Designing a nanobody against a nuclear transport factor 2 family protein

The target is a nuclear transport factor 2 family protein from Mycobacteriales, or possibly one domain of it: MTLDLRHIASMFYDAVAGGDVPALREVVSSSFAEDAWLRRPESLPGGGVCDGRDHILAFMEKAVGKVPLVVRAIDVNGAGTEAYAHIEITLGETSTSALEWWSYAGGQVVSVKAFYWDTAAMVGAG

The starting binder is a nanobody (VHH) of 124 residues: EVQLVESGGGLVRAGGSLRLSCAASLRTLSSDEFFMGWFRQDPGKEREFVAAIIWSGGFTSYPDSVKGRFTISKDNARNAVYLQMNNLKPEDTAVYYCAVVTESTRTGKQYDYWGQGTQVTVSS

The predicted pose of the binder on its target:
């Protein structure tokens, strides 16, 4: 059964926030395209591009449960092909916002691009 | 390089409305994707996200604190975004910044650009 983008993104973030490696592996393996990519700003720890589903999984498995993450909203376009997740990440006493832009095609997640605001403040806080 | 020119800030009574404008001097980045948006900041606090729009698709996003009261829109011809702020409250008082985040499809590098900020003051 093919999940829609809202559910895929929700399950992904729930797994990350809950430190649930088996759940994360299931979502990525079952819903991401083999050539999907994930990109975070280079100024963040572990920043840059994960090119391919296997690289995304390997990266995310190391990050799961390490940094508190709160999902404020997931907004999906009318066609169900793009989602924008507004998340907050807390490092010590500092929280910052990010917008993660998901693209979905052919029943699979194709890409996730993260845009963090004021990444210099995040690095300094951590 | 992107240059941002903000306008429209000022003093307004609680319950009133204000419209901010931000024009971007975009180079031709035809292979790049970008968001434009608005942030606000009280002195001594972290910058708060208030609205964003994806340029190519026009999709918008807002936090709960302003959803239903603030509307971001774009003008393709001028490479500009607007923030319509309705039913303003004293807690909306802040410096408002226009911002652009771009990603080069050629190198994958991201760049963020910020305006100088414009003061919005909401009086009771």
């Amino acid at each position: 059964m093919t999940l829609d983008l809202r559910h895929i993104a929700s399950m992904f973030y729930d797994a990350v926030a809950g430190g649930d490696v088996p759940a994360l592996r299931e979502v990525v393996s079952s819903s991401f395209a083999e050539d999907a990519w994930l990109r975070r700003p280079e100024s963040l720890p572990g920043g840059g591009v994960c090119d391919g589903r296997d690289h995304i999984l390997a990266f995310m498995e190391k990050a799961v449960g390490k940094v508190p993450l709160v999902v404020r909203a997931i907004d999906v376009n009318g066609a169900g092909t793009e989602a924008y997740a507004h998340i907050e990440i807390t490092l010590g006493e500092t929280s910052t916002s990010a917008l993660e832009w998901w693209s979905y095609a052919g029943g699979q997640v194709v890409s996730v691009k993260a845009f963090y605001w004021d990444t210099a403040a995040m690095v300094g806080a951590g | 390089e992107v240059q941002l020119v903000e306008s429209g800030g000022g003093l307004v009574r609680a319950g009133g409305s204000l419209r901010l404008s931000c024009a971007a001097s975009l180079r031709t980045l035809s292979s790049d994707e970008f968001f434009m948006g608005w942030f606000r900041q009280d002195p001594g606090k972290e910058r708060e996200f208030v609205a964003a729009i994806i340029w190519s698709g026009g999709f918008t996003s807002y936090p709960d604190s302003v959803k239903g009261r603030f509307t971001i829109s774009k003008d393709n011809a001028r490479n500009a975004v607007y923030l319509q702020m309705n039913n303003l409250k004293p807690e909306d008082t802040a410096v408002y910044y226009c911002a652009v985040v771009t990603e080069s499809t050629r190198t994958g590098k991201q760049y963020d650009y910020w305006g100088q900020g414009t003061q919005v003051t909401v009086s009771s």

The site lies mostly on the target's β-strands. It offers aromatic and aliphatic side chains, including Y84, H86, L99, W101, F115 and W117, along with charged ones such as R39, D75 and K113. Loops contribute P41, E42, S43, N77 and D118. The binder meets this surface with all three CDR loops and part of its framework. Residues are numbered sequentially along each chain, without an antibody numbering scheme.

All structures and binding effects here are computed, and none has been measured. Each step makes one mutation in the parent, meaning the best design so far, and compares the variant with it.

1. What does K109D do, reversing the charge of a CDR3 lysine that has no steady contact with the target? The mutation is predicted to be harmless, though it brings no gain, and the parent is retained. The aspartate only grazes the target's loop residues E42 and S43. The position probably lies too far out on the rim for its charge to matter much.

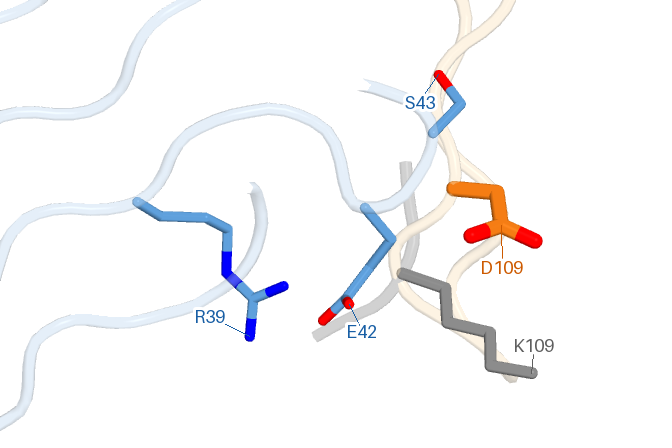
Close-up of K109D with target residues R39, E42 and S43, showing the old side chain in gray, the new one in orange and the target's residues in blue. Here and below, any dashes link polar atoms that lie close in one sampled model; only those that persist from model to model count as bonds in the text.

2. How does Q110S fare, shortening a CDR3 glutamine that rests against the target's P41 and F115 and hydrogen-bonds to the backbone of its A114? The modelled interface deteriorates, so the glutamine stays. The variant has no reliable pose from which to read contacts. Serine can also form hydrogen bonds, but it is probably too short to reach that backbone or to cover the two rings.

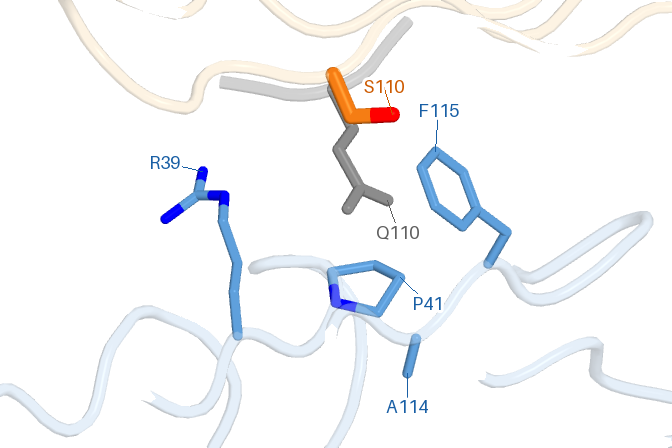
Close-up of Q110S, overlaid on the parent's pose, with target residues R39, P41, A114 and F115.

3. What follows from F35H, which changes a CDR1 phenylalanine lying against the target's Y84, L99 and F115? It is predicted to destabilize the complex severely and is dropped. No trustworthy binding geometry emerges. Histidine keeps a flat ring, but a smaller and more polar one, and burying its nitrogens on this hydrophobic patch would likely cost their hydrogen bonds to water with little in return.

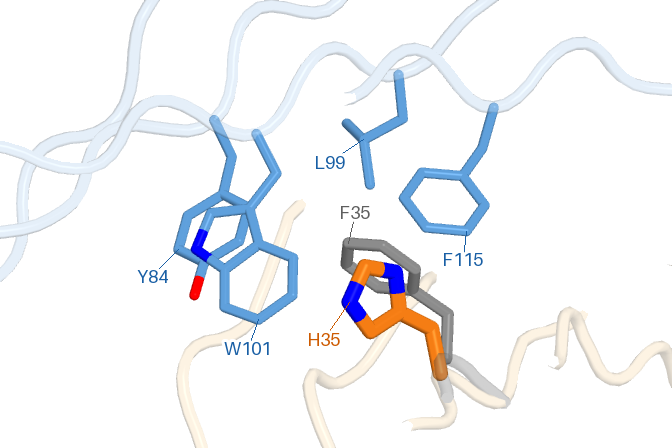
Close-up of F35H, overlaid on the parent's pose, with target residues Y84, L99, W101 and F115.

4. The CDR3 residue D112 just brushes the target's D118, so what is the effect of D112K? The modelled interface is about as good as before, and the parent stands. The lysine lies along the target's Y116 and W117, while the binder's F59 and S61 pick up contacts with the target's A83 and Y84, respectively. Removing an acid from beside another acid looks attractive, but the original pair hardly meet and the lysine forms no salt bridge, which may be why little changes.

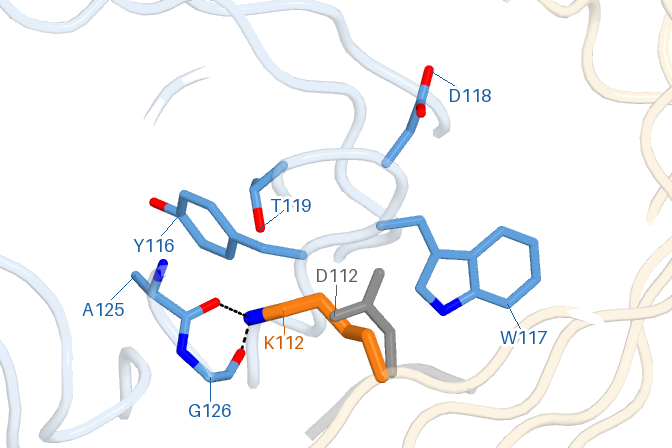
Close-up of D112K, with the parent overlaid on the variant's pose, showing target residues Y116, W117, D118 and T119.

5. What happens with V101G, which removes a CDR3 side chain that sits against the target's F115 and W117? This mutation is predicted to be very harmful, and the valine is kept. The variant cannot be placed on the target with confidence. Glycine presumably leaves a gap beside the two aromatic rings, and its flexibility may also loosen the base of CDR3.

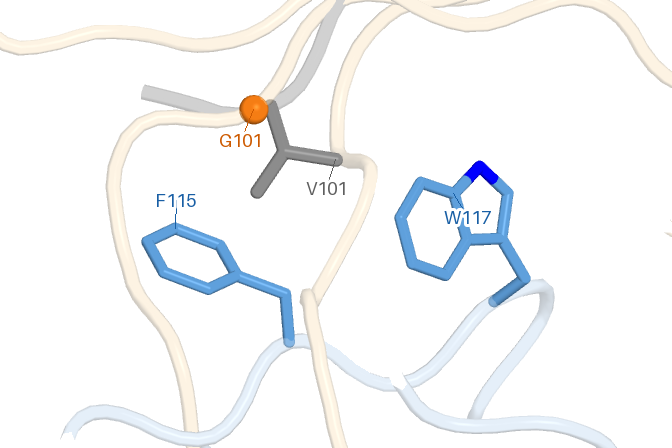
Close-up of V101G, overlaid on the parent's pose, with target residues F115 and W117.

6. T60 in CDR2 makes no consistent contact with the target, so how does T60A turn out? The modelled interface improves, and this variant becomes the parent. The alanine itself only skims the target's D75 and Y84. Its neighbours do more: the binder's F59 gains packing against the target's E82 and A83, and the binder's S61 against the target's D75. A smaller side chain may let this stretch of CDR2 settle closer to the target's strands.

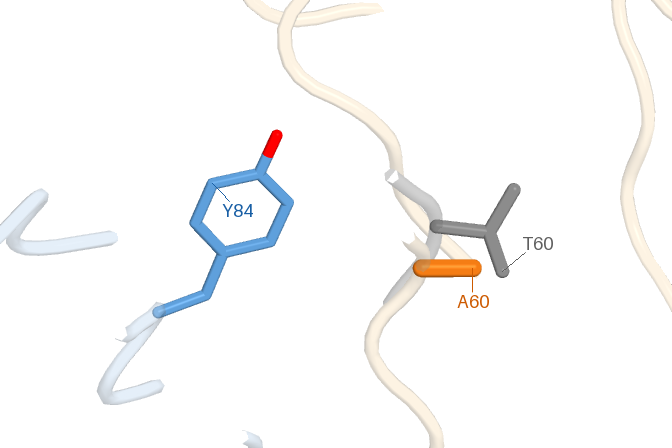
Close-up of T60A with target residue Y84.

7. What comes of I54L, at a CDR2 isoleucine that touches the target's Y84, L99 and W101 and makes a backbone hydrogen bond to that tyrosine? The mutation is predicted to stabilize the complex and is carried forward alongside T60A. Leucine keeps only the contact with the target's W101, while the binder's A99 now meets the target's W117. The local contacts do not explain the gain. Moving the side chain's branch away from the backbone may allow a better seating of the binder as a whole.

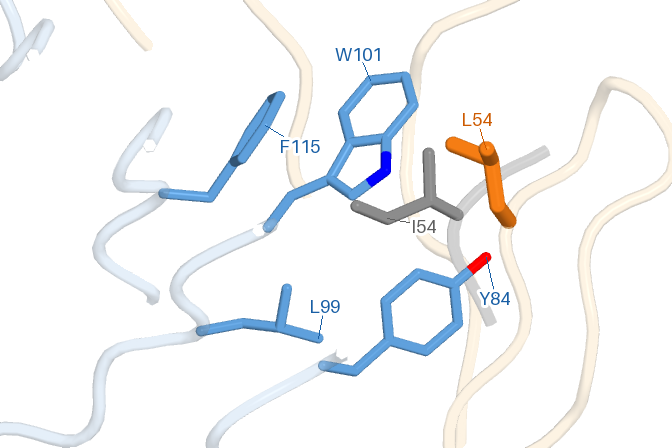
Close-up of I54L with target residues Y84, L99, W101 and F115.

8. What does V101A do, trimming to a methyl group the CDR3 valine that still contacts the target's F115 and W117? The modelled interface deteriorates sharply, leaving the parent in place. As with glycine, there is no dependable pose. Alanine is much less flexible than glycine, so the loss of hydrophobic bulk is the simpler explanation for both results.

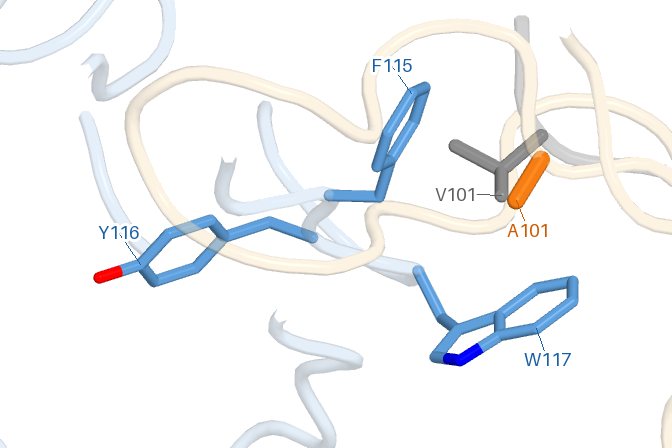
Close-up of V101A, overlaid on the parent's pose, with target residues F115, Y116 and W117.

9. How does L54P compare, putting proline in place of the CDR2 leucine that leans on the target's W101? It is predicted to be helpful, and the new parent carries P54 and A60. Proline packs against the target's Y84 instead. Elsewhere, the binder's R47 loses a salt bridge with the target's D118, and the binder's S61 loses a hydrogen bond to the target's D75. Again the contacts alone do not account for the gain. Leucine and then proline have each advanced on the residue before, so this position may matter more for shaping CDR2 than for burying surface.

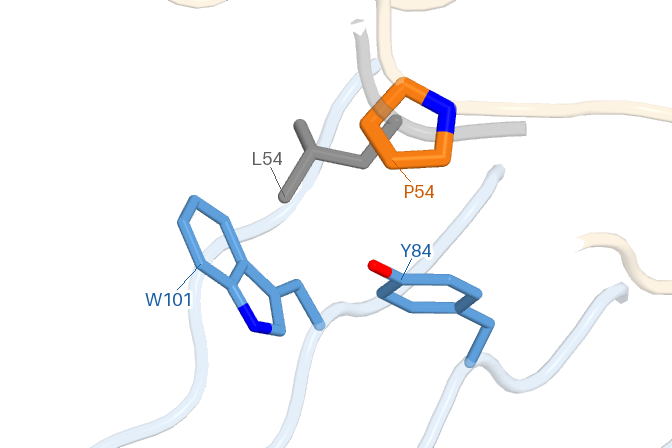
Close-up of L54P with target residues Y84 and W101.

10. With P54 now in the parent, what is the effect of V101A on the CDR3 valine that packs against the target's F115 and W117? It is predicted to destabilize the complex greatly and is again discarded. The binder adopts a different pose, in which the alanine has no steady contact with the target. The reshaped CDR2 does not compensate, which suggests that the valine helps fix the binder's orientation.

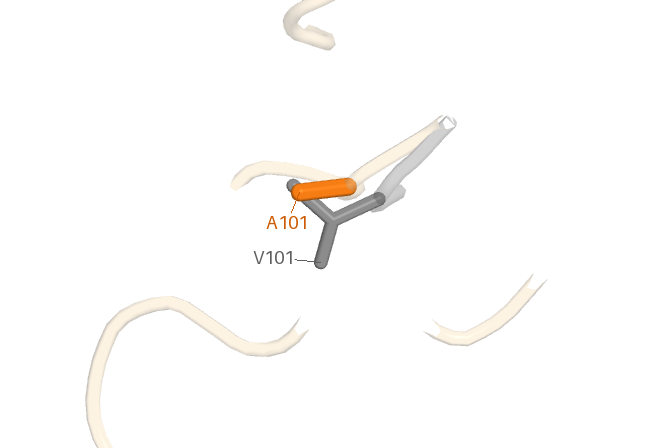
Close-up of V101A, with the parent overlaid on the variant's pose.

11. In the current parent, the CDR3 residue D112 presses against the target's D118, acid next to acid, so what does D112P bring? The mutation is predicted to be highly harmful and is not adopted. The variant's placement is too uncertain to interpret. Since lysine was tolerated here in an earlier parent, the lost negative charge is an unlikely cause. Proline restricts the backbone and has no amide hydrogen, so it may distort the end of CDR3.

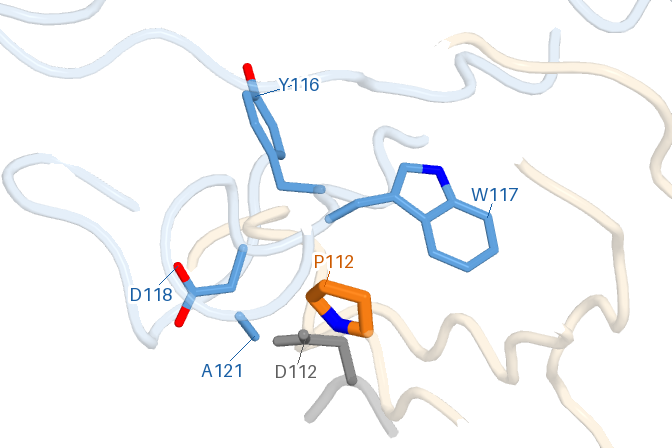
Close-up of D112P, overlaid on the parent's pose, with target residues Y116, W117, D118 and A121.

12. What about Q110E, at the CDR3 glutamine that packs against the target's P41 and F115 and now hydrogen-bonds to the backbone at both A114 and Y116? The modelled interface deteriorates badly, and the parent is unchanged. Glutamate loses those interactions and makes only glancing contact with the target's S43 and T119. The binder's F59 also leaves the target's A83. Glutamate has nearly the shape of glutamine, but it is costly to bury and cannot donate a hydrogen bond to a backbone carbonyl. Together with serine, it suggests that the position needs both reach and a neutral amide.

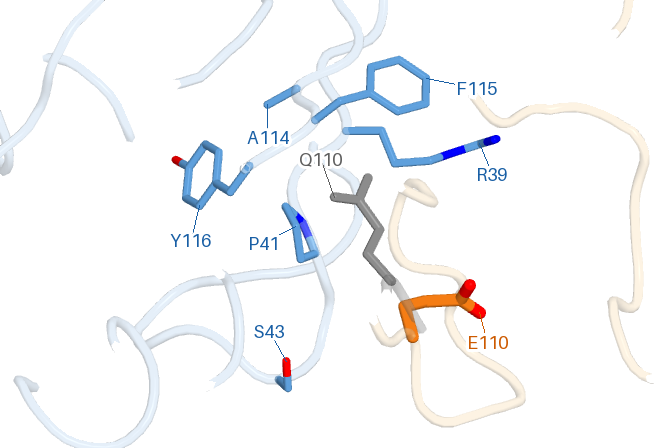
Close-up of Q110E with target residues R39, P41, S43, A114, F115 and Y116.

13. How does V101Q perform, placing a longer, polar side chain where the CDR3 valine meets the target's F115 and W117? A large destabilization of the complex is predicted, so valine remains. No convincing pose is found. Glycine and alanine probably underfill this spot, whereas glutamine may crowd it or bury an unpaired amide. All three results fit a preference for a compact, branched, hydrophobic residue.

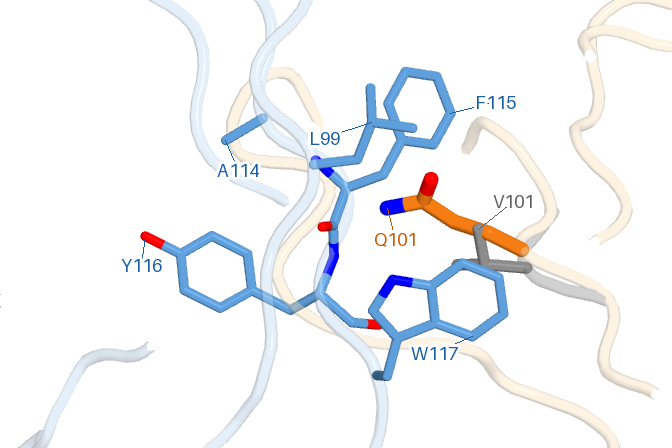
Close-up of V101Q, overlaid on the parent's pose, with target residues L99, A114, F115, Y116 and W117.

14. G58 in CDR2 makes only faint contact with the target's Y84, so what results from G58L? The change is predicted to be strongly harmful and is set aside. Leucine merely grazes the target's E82 and Y84. The binder's R47 and S61 regain their bonds to the target's D118 and D75, respectively, and the binder's Q110 adds a backbone hydrogen bond with the target's T119. These extra contacts leave the result unexplained. One possibility is that the CDR2 turn needs a backbone conformation that only glycine adopts easily.

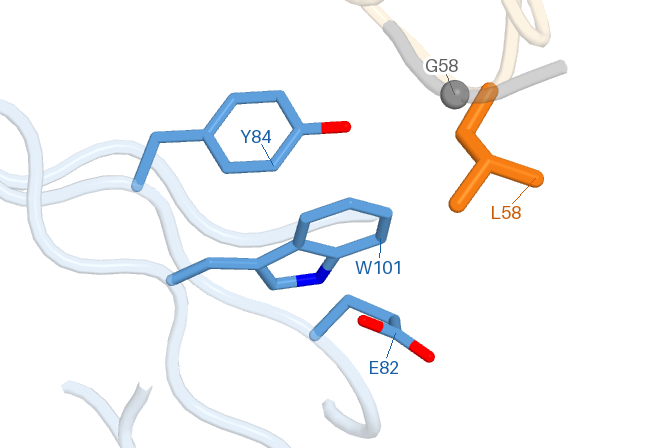
Close-up of G58L with target residues E82, Y84 and W101.

15. What does S61N do to a CDR2 serine that sits against the target's D75 and Y84 and hydrogen-bonds to its H86? It is predicted to be harmless without being an advance, so the parent keeps serine. Asparagine hydrogen-bonds to the target's D75 and to the backbone of Y84, and still packs against that tyrosine. The binder's F39 also reaches the target's H86. One set of polar contacts seems to have been traded for another of similar worth.

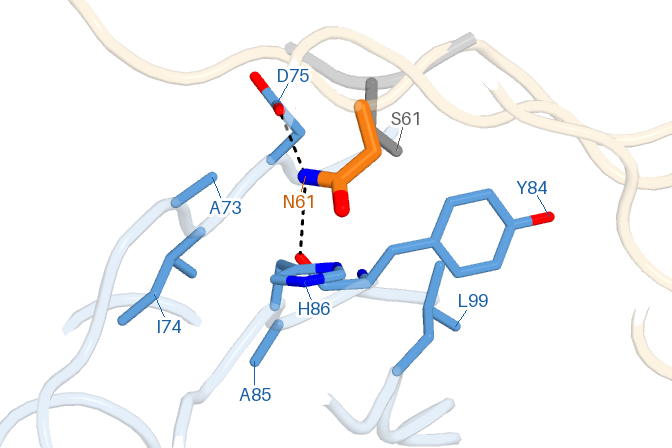
Close-up of S61N with target residues D75, Y84, A85 and H86.

16. What is the outcome of A52Y, which enlarges a CDR2 alanine in light contact with the target's H86 and L99? The modelled interface deteriorates drastically, and the mutation is rejected. The variant has no well-defined pose. The alanine's light contact need not mean there is spare room, and a tyrosine ring probably collides with the target or with neighbouring binder side chains.

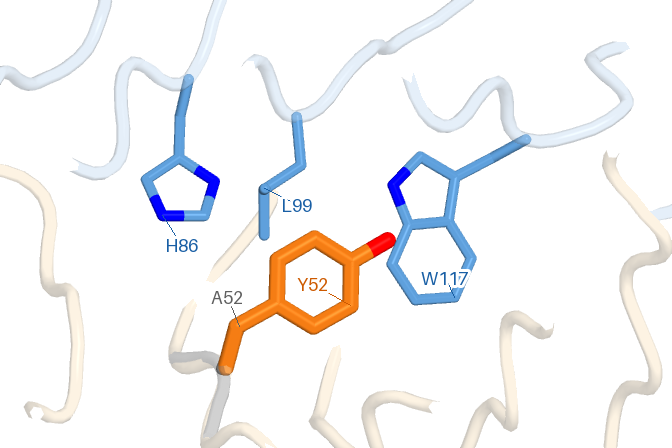
Close-up of A52Y, overlaid on the parent's pose, with target residues H86, L99 and W117.

The best design is the one from step 9, which differs from the start by I54P and T60A: EVQLVESGGGLVRAGGSLRLSCAASLRTLSSDEFFMGWFRQDPGKEREFVAAIPWSGGFASYPDSVKGRFTISKDNARNAVYLQMNNLKPEDTAVYYCAVVTESTRTGKQYDYWGQGTQVTVSS

Its modelled interface is much better than that of the starting binder, and its pose is predicted with confidence.

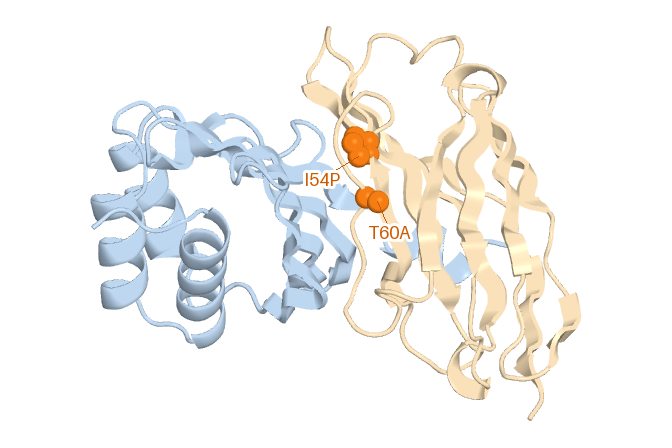
The whole final complex, with the target in pale blue, the binder in pale orange and the side chains that differ from the start as orange spheres.

For this target, the predictions favor a hydrophobic centre built on two binder residues: a nonpolar aromatic ring at position 35, against the target's Y84, L99 and F115, and a valine at 101, against its F115 and W117. Beside them, glutamine is preferred at binder position 110, where its amide reaches the target's backbone at A114 and Y116. In CDR2, the predictions favor proline at 54, small residues at 52, 58 and 60, and a small polar side chain, serine or asparagine, at 61.

Other modelled contacts support this centre, although no step tests them. The binder's F59 spreads over the target's D75 to N77 and E82 to Y84, its F49 meets the target's H86, and its F39, A99 and W114 surround the target's W117. Salt bridges link the binder's E33, E103 and K67 to the target's K113, R39 and D75, respectively, with E103 also reaching K113.

The predictions argue against a polar residue at binder position 35 or 101, shrinking 101, shortening or acidifying 110, adding bulk at 52 or 58, and proline at 112. Charge reversals at 109 and 112 make little predicted difference, so the fit of the hydrophobic centre and the shape of CDR2 deserve attention first.